The target is an F5/8 type C domain-containing protein from Bacillaceae, and the sequence here may be just one domain of it: MGPATVDEDFESGTKGAYSAGNVSLSSGSWYFDNALLGNLSSDKKNGIQSARVRSYGTLTMKFDVNGAKSVQVSHANFGTDTGASWQLQMSTNGGTSWTNVGSSNTSGSALAVKTFTLNLTSPVRFRIVVSGTSGKRLNFDDILISN

Its binding site consists mostly of loops. The starting binder is an antibody Fv, with each chain numbered sequentially rather than by an antibody scheme: VH: EVQLVQSGAEVKKPGASVKVSCKASGYTFTVSSLYWVRQAPGQGLEWIGEIYPGEGETNFNEKFKSRATLTVDTSTSTAYLELSSLRSEDTAVYYCARGVAGDYWGQGTLVTVSS VL: DIQMTQSPSSLSASVGDRVTITCKASQNILKNLAWFQQKPGKAPKGLIRSASTLLSGVPSRFSGSGSGTDFTLTISSLQPEDFATYYCQQYYSVPLTFGQGTKVEIK

Computed backbone of the complex, before any changes:
Amino acid sequence: MGPATVDEDFESGTKGAYSAGNVSLSSGSWYFDNALLGNLSSDKKNGIQSARVRSYGTLTMKFDVNGAKSVQVSHANFGTDTGASWQLQMSTNGGTSWTNVGSSNTSGSALAVKTFTLNLTSPVRFRIVVSGTSGKRLNFDDILISN
Amino acid sequence: EVQLVQSGAEVKKPGASVKVSCKASGYTFTVSSLYWVRQAPGQGLEWIGEIYPGEGETNFNEKFKSRATLTVDTSTSTAYLELSSLRSEDTAVYYCARGVAGDYWGQGTLVTVSS
Amino acid sequence: DIQMTQSPSSLSASVGDRVTITCKASQNILKNLAWFQQKPGKAPKGLIRSASTLLSGVPSRFSGSGSGTDFTLTISSLQPEDFATYYCQQYYSVPLTFGQGTKVEIK
Repeated sequence: MGPATVDEDFESGTKGAYSAGNVSLSSGSWYFDNALLGNLSSDKKNGIQSARVRSYGTLTMKFDVNGAKSVQVSHANFGTDTGASWQLQMSTNGGTSWTNVGSSNTSGSALAVKTFTLNLTSPVRFRIVVSGTSGKRLNFDDILISN
Repeated sequence: EVQLVQSGAEVKKPGASVKVSCKASGYTFTVSSLYWVRQAPGQGLEWIGEIYPGEGETNFNEKFKSRATLTVDTSTSTAYLELSSLRSEDTAVYYCARGVAGDYWGQGTLVTVSS
Repeated sequence: DIQMTQSPSSLSASVGDRVTITCKASQNILKNLAWFQQKPGKAPKGLIRSASTLLSGVPSRFSGSGSGTDFTLTISSLQPEDFATYYCQQYYSVPLTFGQGTKVEIK
């Protein structure tokens, strides 16, 4: 496993509302839809903030990496929420279309790491899609992509 | 530069309420939480609660939850702490601070509760 | 509630000394820890966030380390302006809690 080509800790950006918009983060530009950078005590996080996504929201890389062998995502329920789930997706055509990476995931009350093993050698980008019970929220932090 | 400027000292009688303001400047008010702490004379720091101005979300120390109200006015970039049913043990300096890690602090507001 | 225990509660030191203050959390708080300096009659001043990230304008003689439950603030060469009370604070979960403070006094 080579060193991470993306190591996104969500610490360098700001977004205070759920309305859709791009956020410049340390790894590059990310599109936040029905999502924000949550810095409340009830946001599960490693550091001062994490991405908070409501059901039917997304976090989308607006840039490619050149191949990927591993994606790690730290995830948890926001506060005491339950009933949201999430799906990692990838695009090999610049975000024109997306395919699932593995199965849908649920989250617990504390940050945990989900690892996706891949064997991609071409340009690729990823997004997280949240679904489940309306109004429920997830936190995402420490997204590592390794080649 | 980030600044948090608080309202002036207050003297109150037991049973009254006090409302302390914290005016923020030098950053986008709605993108960061703001928390309140107090410090009784000669004592340590006690967290009261926090507010996320963008969405109005709050969390409280359970000790204060029934008596404390946190609000914001985003048009003036000002946060407010209101503490009701005051008692003599509420005498303290009250501070606002930015973010969960308190990277910038207001100058403090002395609230004195005496009969 | 997460209890934050600082050691020592006070210490005496001379200008130029290396000072180490520890903070222990009652449970794993990842790196969600901040350090503050407070001088008498003044508001606290942020020094460090995320256990080790030095805040803007803080002199480089201050450093923080640790993760999980055990954290350390170090002042590599104590200066006259560093005599103060130092607090740690966790921001892992509600309610946010502070250590009891460590008073650093001139010898």

The heart of the site is the target loop from Asn39 to Ile48. Around it lie Glu11, the stretch from Thr14 to Tyr18, Phe78 and Leu111, while neighboring strands contribute Leu36, Arg52 and Arg137. Every structure and binding effect described here is calculated, not measured. Each mutant is built from and compared with the reference, the best design so far, which at first is the starting Fv.

Light Leu96Phe brings a large predicted loss. The original leucine, in CDR-L3, only grazes target Ser41, and with phenylalanine the complex can no longer be modelled with confidence. The rigid ring may need more room than this position offers.

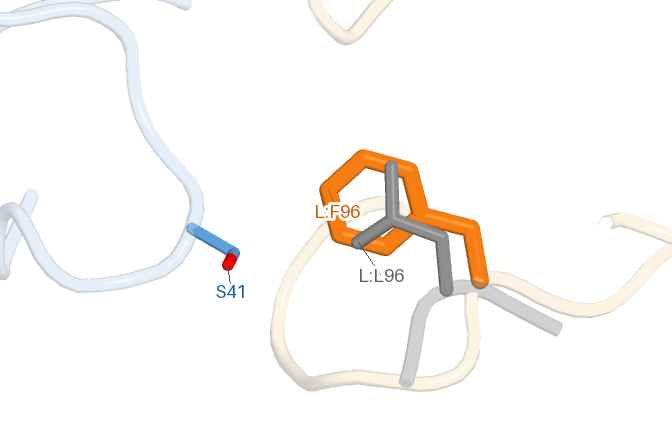
Light Leu96Phe near target Ser41, with the old side chain in gray, the new one in orange and target residues in blue. These views use one predicted model apiece and draw its polar contacts as dashes; the description keeps to bonds found in a majority of the models.

Light Leu96Gly comes out ahead in the prediction and becomes the reference. Glycine has no more hold on target Ser41 than leucine does, but hydrogen bonds appear elsewhere: heavy Glu50 reaches the backbone of target Ser42, and heavy Glu55 and Glu57 engage target Tyr18. Together with the phenylalanine result, this suggests that less bulk at light 96 lets the heavy chain settle more comfortably.

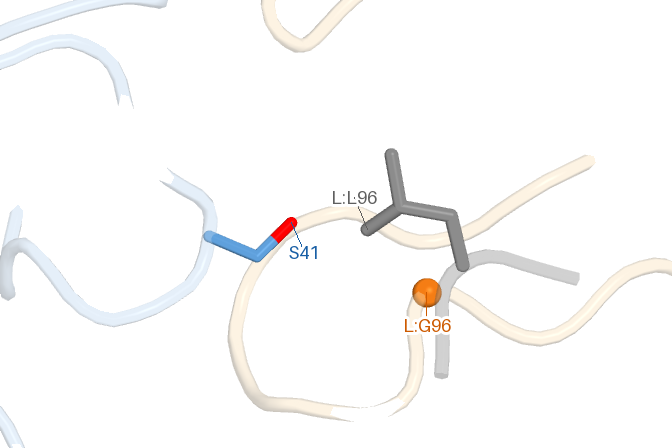
Light Leu96Gly beside target Ser41.

Heavy Val31Thr leaves predicted binding about level, so valine stays. Both residues rest against target Thr14 from CDR-H1 and hydrogen-bond to target Asn39 through their own backbone. Threonine has nearly the same branched shape as valine, and a backbone bond needs no particular side chain.

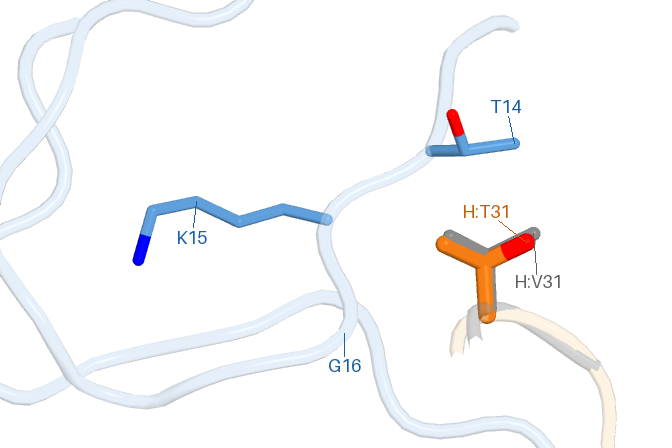
Heavy Val31Thr with target Thr14, Lys15 and Gly16.

The mutant combining heavy Glu50Ser/Gly54Leu with light Asn32Phe/Val94Tyr is predicted to bind far worse, and yields no reliable complex. In the reference, heavy Glu50 hydrogen-bonds to target Ser41 and Ser42, and light Asn32 to the backbone of target Lys45 and Gly47. Serine is probably too short for the first job, and phenylalanine has no polar group for the second. Bulk also arrives at heavy 54, near target Gly16, and at light 94, against the target serines. No single substitution can be blamed.

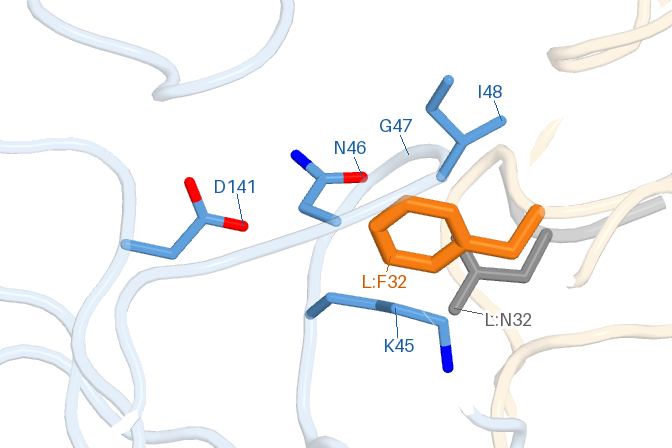
Light Asn32Phe, laid onto the reference pose, with target Lys45, Asn46, Gly47, Ile48 and Asp141.

Heavy Thr30Asn/Glu50Lys/Glu55Lys with light Tyr92Val falls far behind in the prediction. Heavy Thr30 and light Tyr92 have only faint contacts to lose, whereas heavy Glu50 bonds to the target serines and heavy Glu55 to the backbone of target Tyr18. Lysines replace these hydrogen-bond acceptors with donors and bring positive charge toward the side bearing target Arg52 and Arg137. That is a plausible cause, but there is no dependable structure in which to check it.

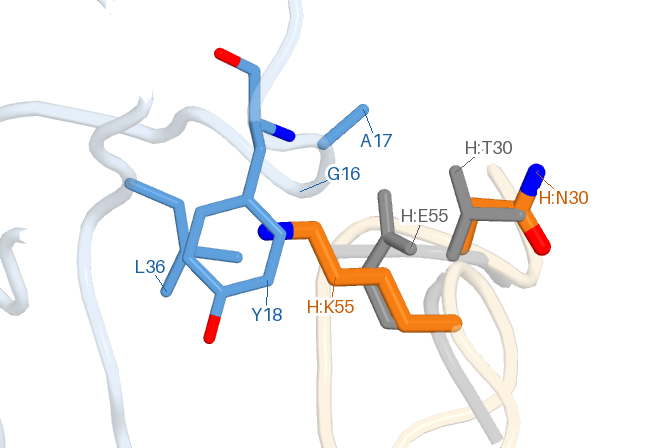
Heavy Glu55Lys and Thr30Asn, laid onto the reference pose, with target Gly16, Ala17, Tyr18 and Leu36.

Heavy Ser33Tyr gives a large predicted loss. This CDR-H1 serine fits closely against target Asn39, hydrogen-bonding to both its backbone and its side chain. Tyrosine keeps a hydroxyl but holds it at the far end of a ring, where it probably cannot make the same bonds. The mutant's placement on the target is uncertain.

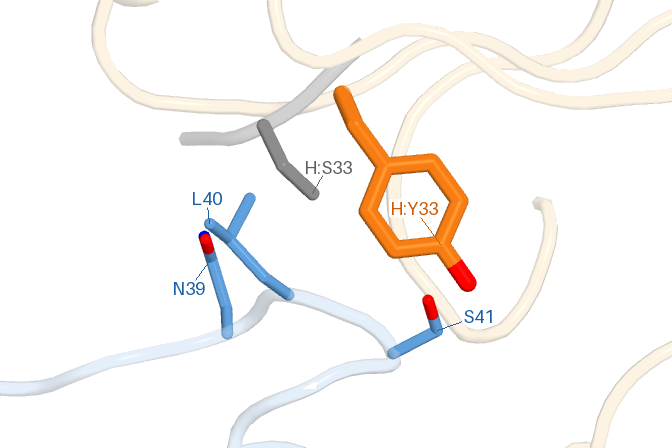
Heavy Ser33Tyr with target Asn39, Leu40 and Ser41.

For heavy Glu50Pro/Tyr52Ile with light Leu30Gly/Ser93His, predicted binding is far worse and no convincing arrangement emerges. Proline removes the carboxylate that engages the target serines and may distort the base of CDR-H2. Isoleucine cannot reproduce the bonds from heavy Tyr52 to the backbone of target Lys15 and Leu37, and glycine gives up the side chain that light Leu30 lays against target Asn46. Light Ser93 has little contact to forfeit. The individual costs cannot be separated.

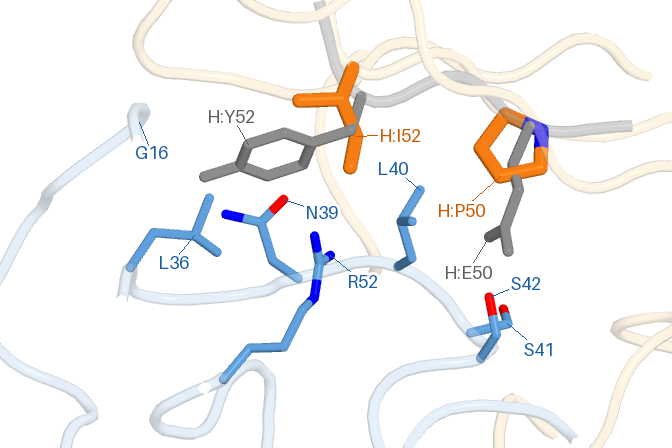
Heavy Tyr52Ile and Glu50Pro, laid onto the reference pose, with target Gly16, Leu36, Asn39 to Ser42 and Arg52.

Light Ser93Arg makes no real difference to the prediction and is not kept. Where the CDR-L3 serine merely brushes target Ser41, arginine stretches to a hydrogen bond with the backbone of target Ser109. Light Tyr92 also gains a bond to the backbone of target Leu111, and heavy Tyr52 meets target Asn39. Such additions may only repay the cost of ordering a flexible side chain and displacing water.

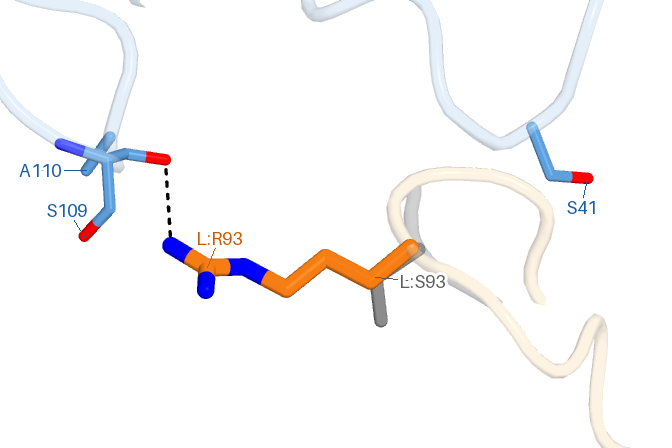
Light Ser93Arg with target Ser41, Ser109 and Ala110.

With heavy Ser32Arg, predicted binding is again essentially unchanged, and serine remains. The contact of this CDR-H1 position widens from target Asn39 to include Thr14 and Gln49, but stays slight, and heavy Tyr52 picks up target Asn39. Unlike its neighbor at heavy 33, the position appears to have room for a long side chain, though little use for one.

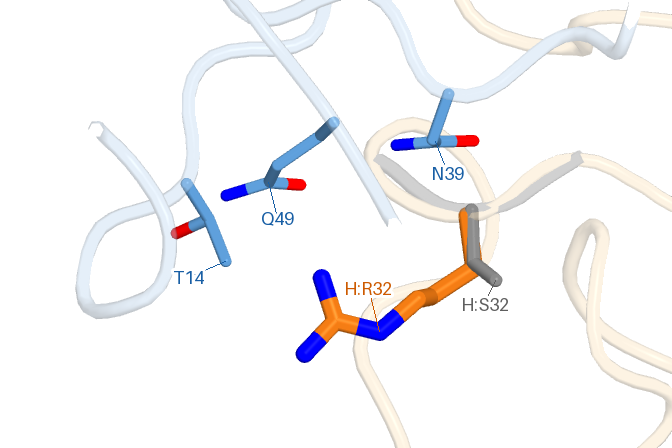
Heavy Ser32Arg with target Thr14, Asn39 and Gln49.

Heavy Ser33His comes out far behind in the prediction, without a trustworthy bound structure. Histidine can both donate and accept hydrogen bonds, yet it does not stand in for serine against target Asn39. As with tyrosine, the likely obstacle is a ring in a space suited to a small polar group.

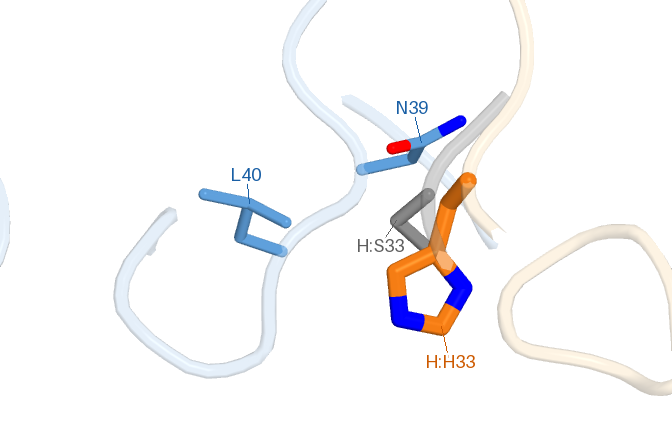
Heavy Ser33His with target Asn39 and Leu40.

Light Ser93Leu is predicted to bind about as well as the reference and is set aside. Leucine trades the faint contact with target Ser41 for packing against target Lys44. Since small polar, charged and hydrophobic residues all fare alike here, light 93 seems to be a tolerant position at the rim.

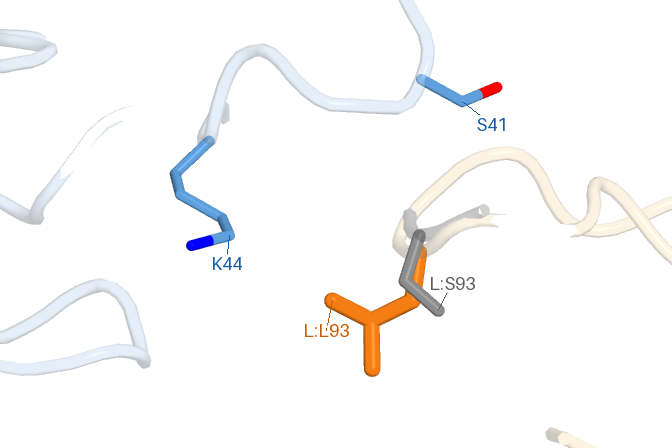
Light Ser93Leu with target Ser41 and Lys44.

Heavy Ser33Leu with light Arg49Tyr/Tyr91Phe/Val94Tyr produces a large predicted loss and no credible complex. Leucine removes the hydroxyl facing target Asn39, while tyrosine at light 49, a framework position, cannot keep arginine's salt bridge to target Glu11. Light Tyr91 lies against target Ile48 and uses its backbone to bond to target Lys45, both of which phenylalanine could in principle do. A ring at light 94 might crowd target Ser41 and Ser42. The earlier results make heavy 33 a suspect, but do not clear the others.

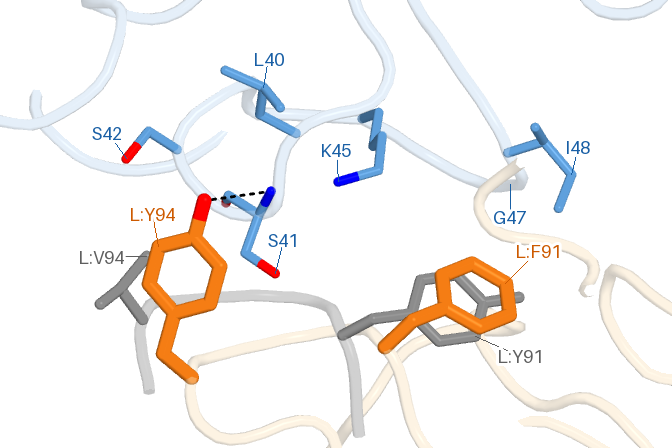
Light Tyr91Phe and Val94Tyr with target Leu40 to Ser42, Lys45, Gly47 and Ile48.

Heavy Tyr52Asn is a predicted gain and joins light Leu96Gly in the reference. The CDR-H2 tyrosine hydrogen-bonds to the backbone of target Lys15 and Leu37 and lies against target Gly16, Leu36 and Leu40. Asparagine keeps only the Leu40 contact, although heavy Glu57 now rests against target Tyr18. The contacts alone do not explain the gain. Perhaps the ring fits with some strain, which a smaller side chain relieves.

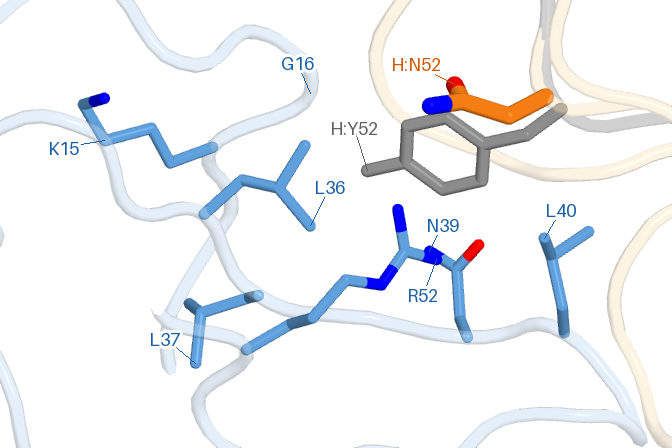
Heavy Tyr52Asn with target Lys15, Gly16, Leu36, Leu37, Asn39, Leu40 and Arg52.

Heavy Gly54Asp is predicted to bind far worse. Locally it looks attractive, since aspartate turns a glancing approach to target Gly16 and Ala17 into real packing and hydrogen-bonds to the Ala17 backbone. However, heavy Ser33 loses its backbone bond to target Asn39, and heavy Glu50 exchanges its bonds to target Ser42 for another to Ser41. Glycine may allow a turn or a close approach in CDR-H2 that aspartate disturbs, so a new contact must be weighed against the whole interface.

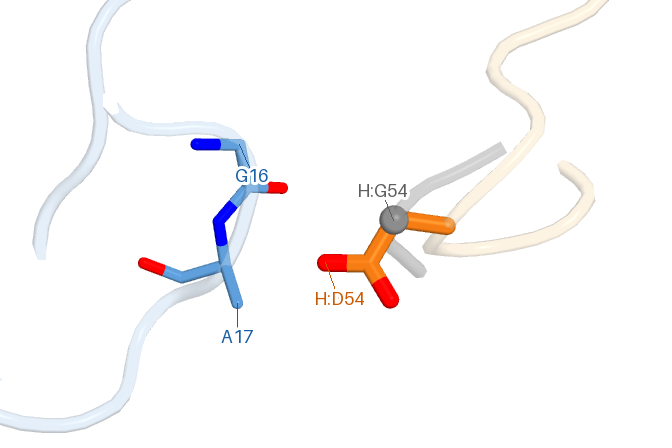
Heavy Gly54Asp with target Gly16 and Ala17.

Heavy Val31Thr/Asn52Glu with light Tyr92Asn/Ser93Gly comes out ahead in the prediction, and all four substitutions enter the reference. Heavy Glu52 keeps the contact with target Leu40 and forms a salt bridge with target Arg52, despite sitting near the like charge of target Asp43. Heavy Thr31 behaves as valine does, and light Asn92 and Gly93 touch the target only lightly.

Nearby, heavy Glu57 gives up its hydrogen bond to target Tyr18 and settles against target Leu40 and Phe78, while heavy Glu50 shifts its bonding from target Ser42 to Ser41. The salt bridge is an appealing explanation, especially as heavy Val31Thr was neutral earlier, but no mutant tests it alone.

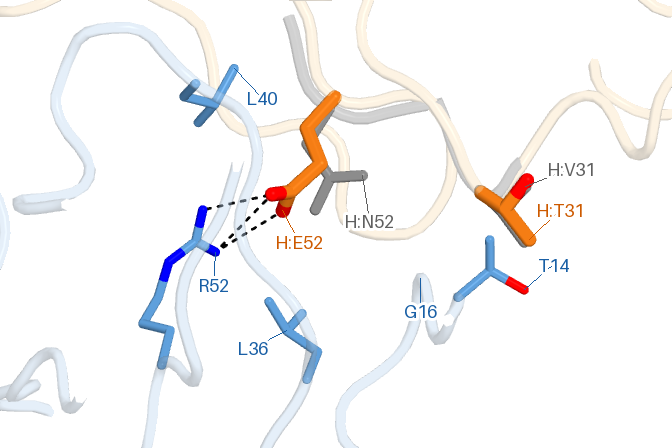
Heavy Asn52Glu and Val31Thr with target Thr14, Gly16, Leu36, Leu40 and Arg52.

Heavy Ser33Asp/Ile51Pro/Glu52Arg with light Arg49Trp brings a large predicted loss, and the Fv shifts on the target. Heavy Asp33 engages target Leu40 and Ser41 instead of Asn39, while heavy Pro51 and Arg52 make no lasting contact. Light Trp49 still meets target Ile48 but lacks the salt bridge to target Glu11. Heavy Thr31 loses its contacts, and heavy Glu50 leaves target Leu40. Heavy Glu55 does find target Tyr18, Arg52 and Arg137, but these bonds apparently cannot make up for the combined disruption.

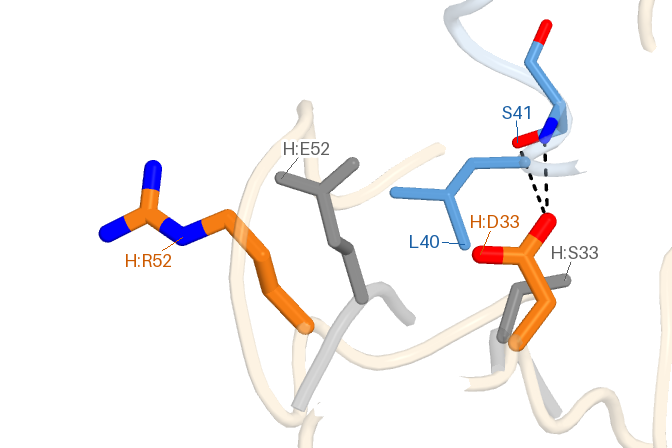
Heavy Ser33Asp and Glu52Arg with target Leu40 and Ser41, the previous binder laid onto the new pose.

Heavy Glu50Thr falls far behind in the prediction. Glutamate lies along target Leu40 and Ser41 and hydrogen-bonds to the backbone and side chain of Ser41. Threonine only skims Leu40, and light Val94 also loses contact with target Ser42. This substitution isolates a position changed in several earlier losing mutants, and suggests that polarity is not enough without glutamate's reach and carboxylate.

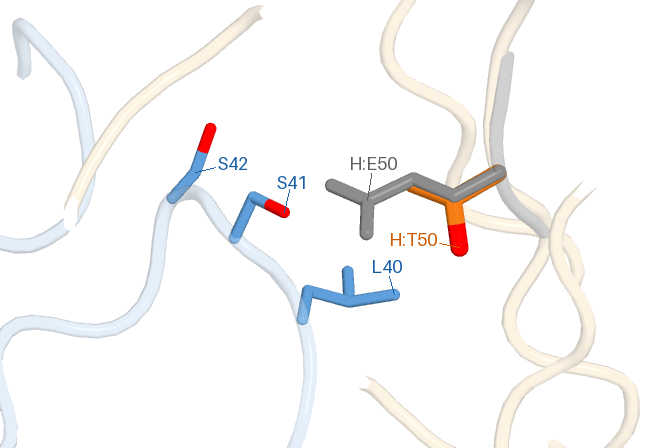
Heavy Glu50Thr with target Leu40, Ser41 and Ser42.

The best design overall carries heavy Val31Thr/Tyr52Glu and light Tyr92Asn/Ser93Gly/Leu96Gly. It is predicted to bind far better than the starting Fv, with a confidently modelled interface: VH: EVQLVQSGAEVKKPGASVKVSCKASGYTFTTSSLYWVRQAPGQGLEWIGEIEPGEGETNFNEKFKSRATLTVDTSTSTAYLELSSLRSEDTAVYYCARGVAGDYWGQGTLVTVSS VL: DIQMTQSPSSLSASVGDRVTITCKASQNILKNLAWFQQKPGKAPKGLIRSASTLLSGVPSRFSGSGSGTDFTLTISSLQPEDFATYYCQQYNGVPGTFGQGTKVEIK

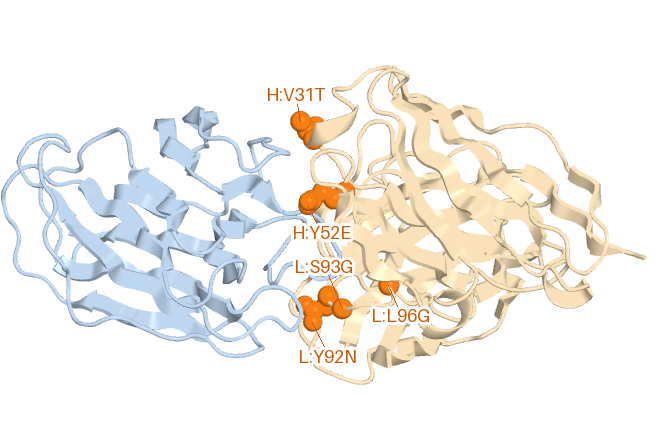
The final complex, with the target in pale blue, the binder in pale orange and side chains that differ from the start as orange spheres.

For this target, the predictions favor a close polar fit along the loop from Asn39 to Ile48. The clearest preferences are a small serine at heavy 33 for target Asn39 and a long glutamate at heavy 50 for target Ser41. Acidic residues at heavy 52 and 57 complement target Arg52 and Arg137, and glycine is favored at heavy 54 and light 96. The modelled interface also uses heavy Glu55 at target Tyr18, heavy Val100 against target Leu40 and Ile48, light Tyr91 against target Ile48, light Asn32 on the loop backbone and light Arg49 opposite target Glu11, though none is tested singly.

Heavy 31 and 32 and light 93 tolerate the substitutions tried, with no predicted reward on their own. The predictions argue against rings at heavy 33 and light 96, a shortened side chain at heavy 50 and aspartate at heavy 54, and, less directly, against turning the acidic face of CDR-H2 positive.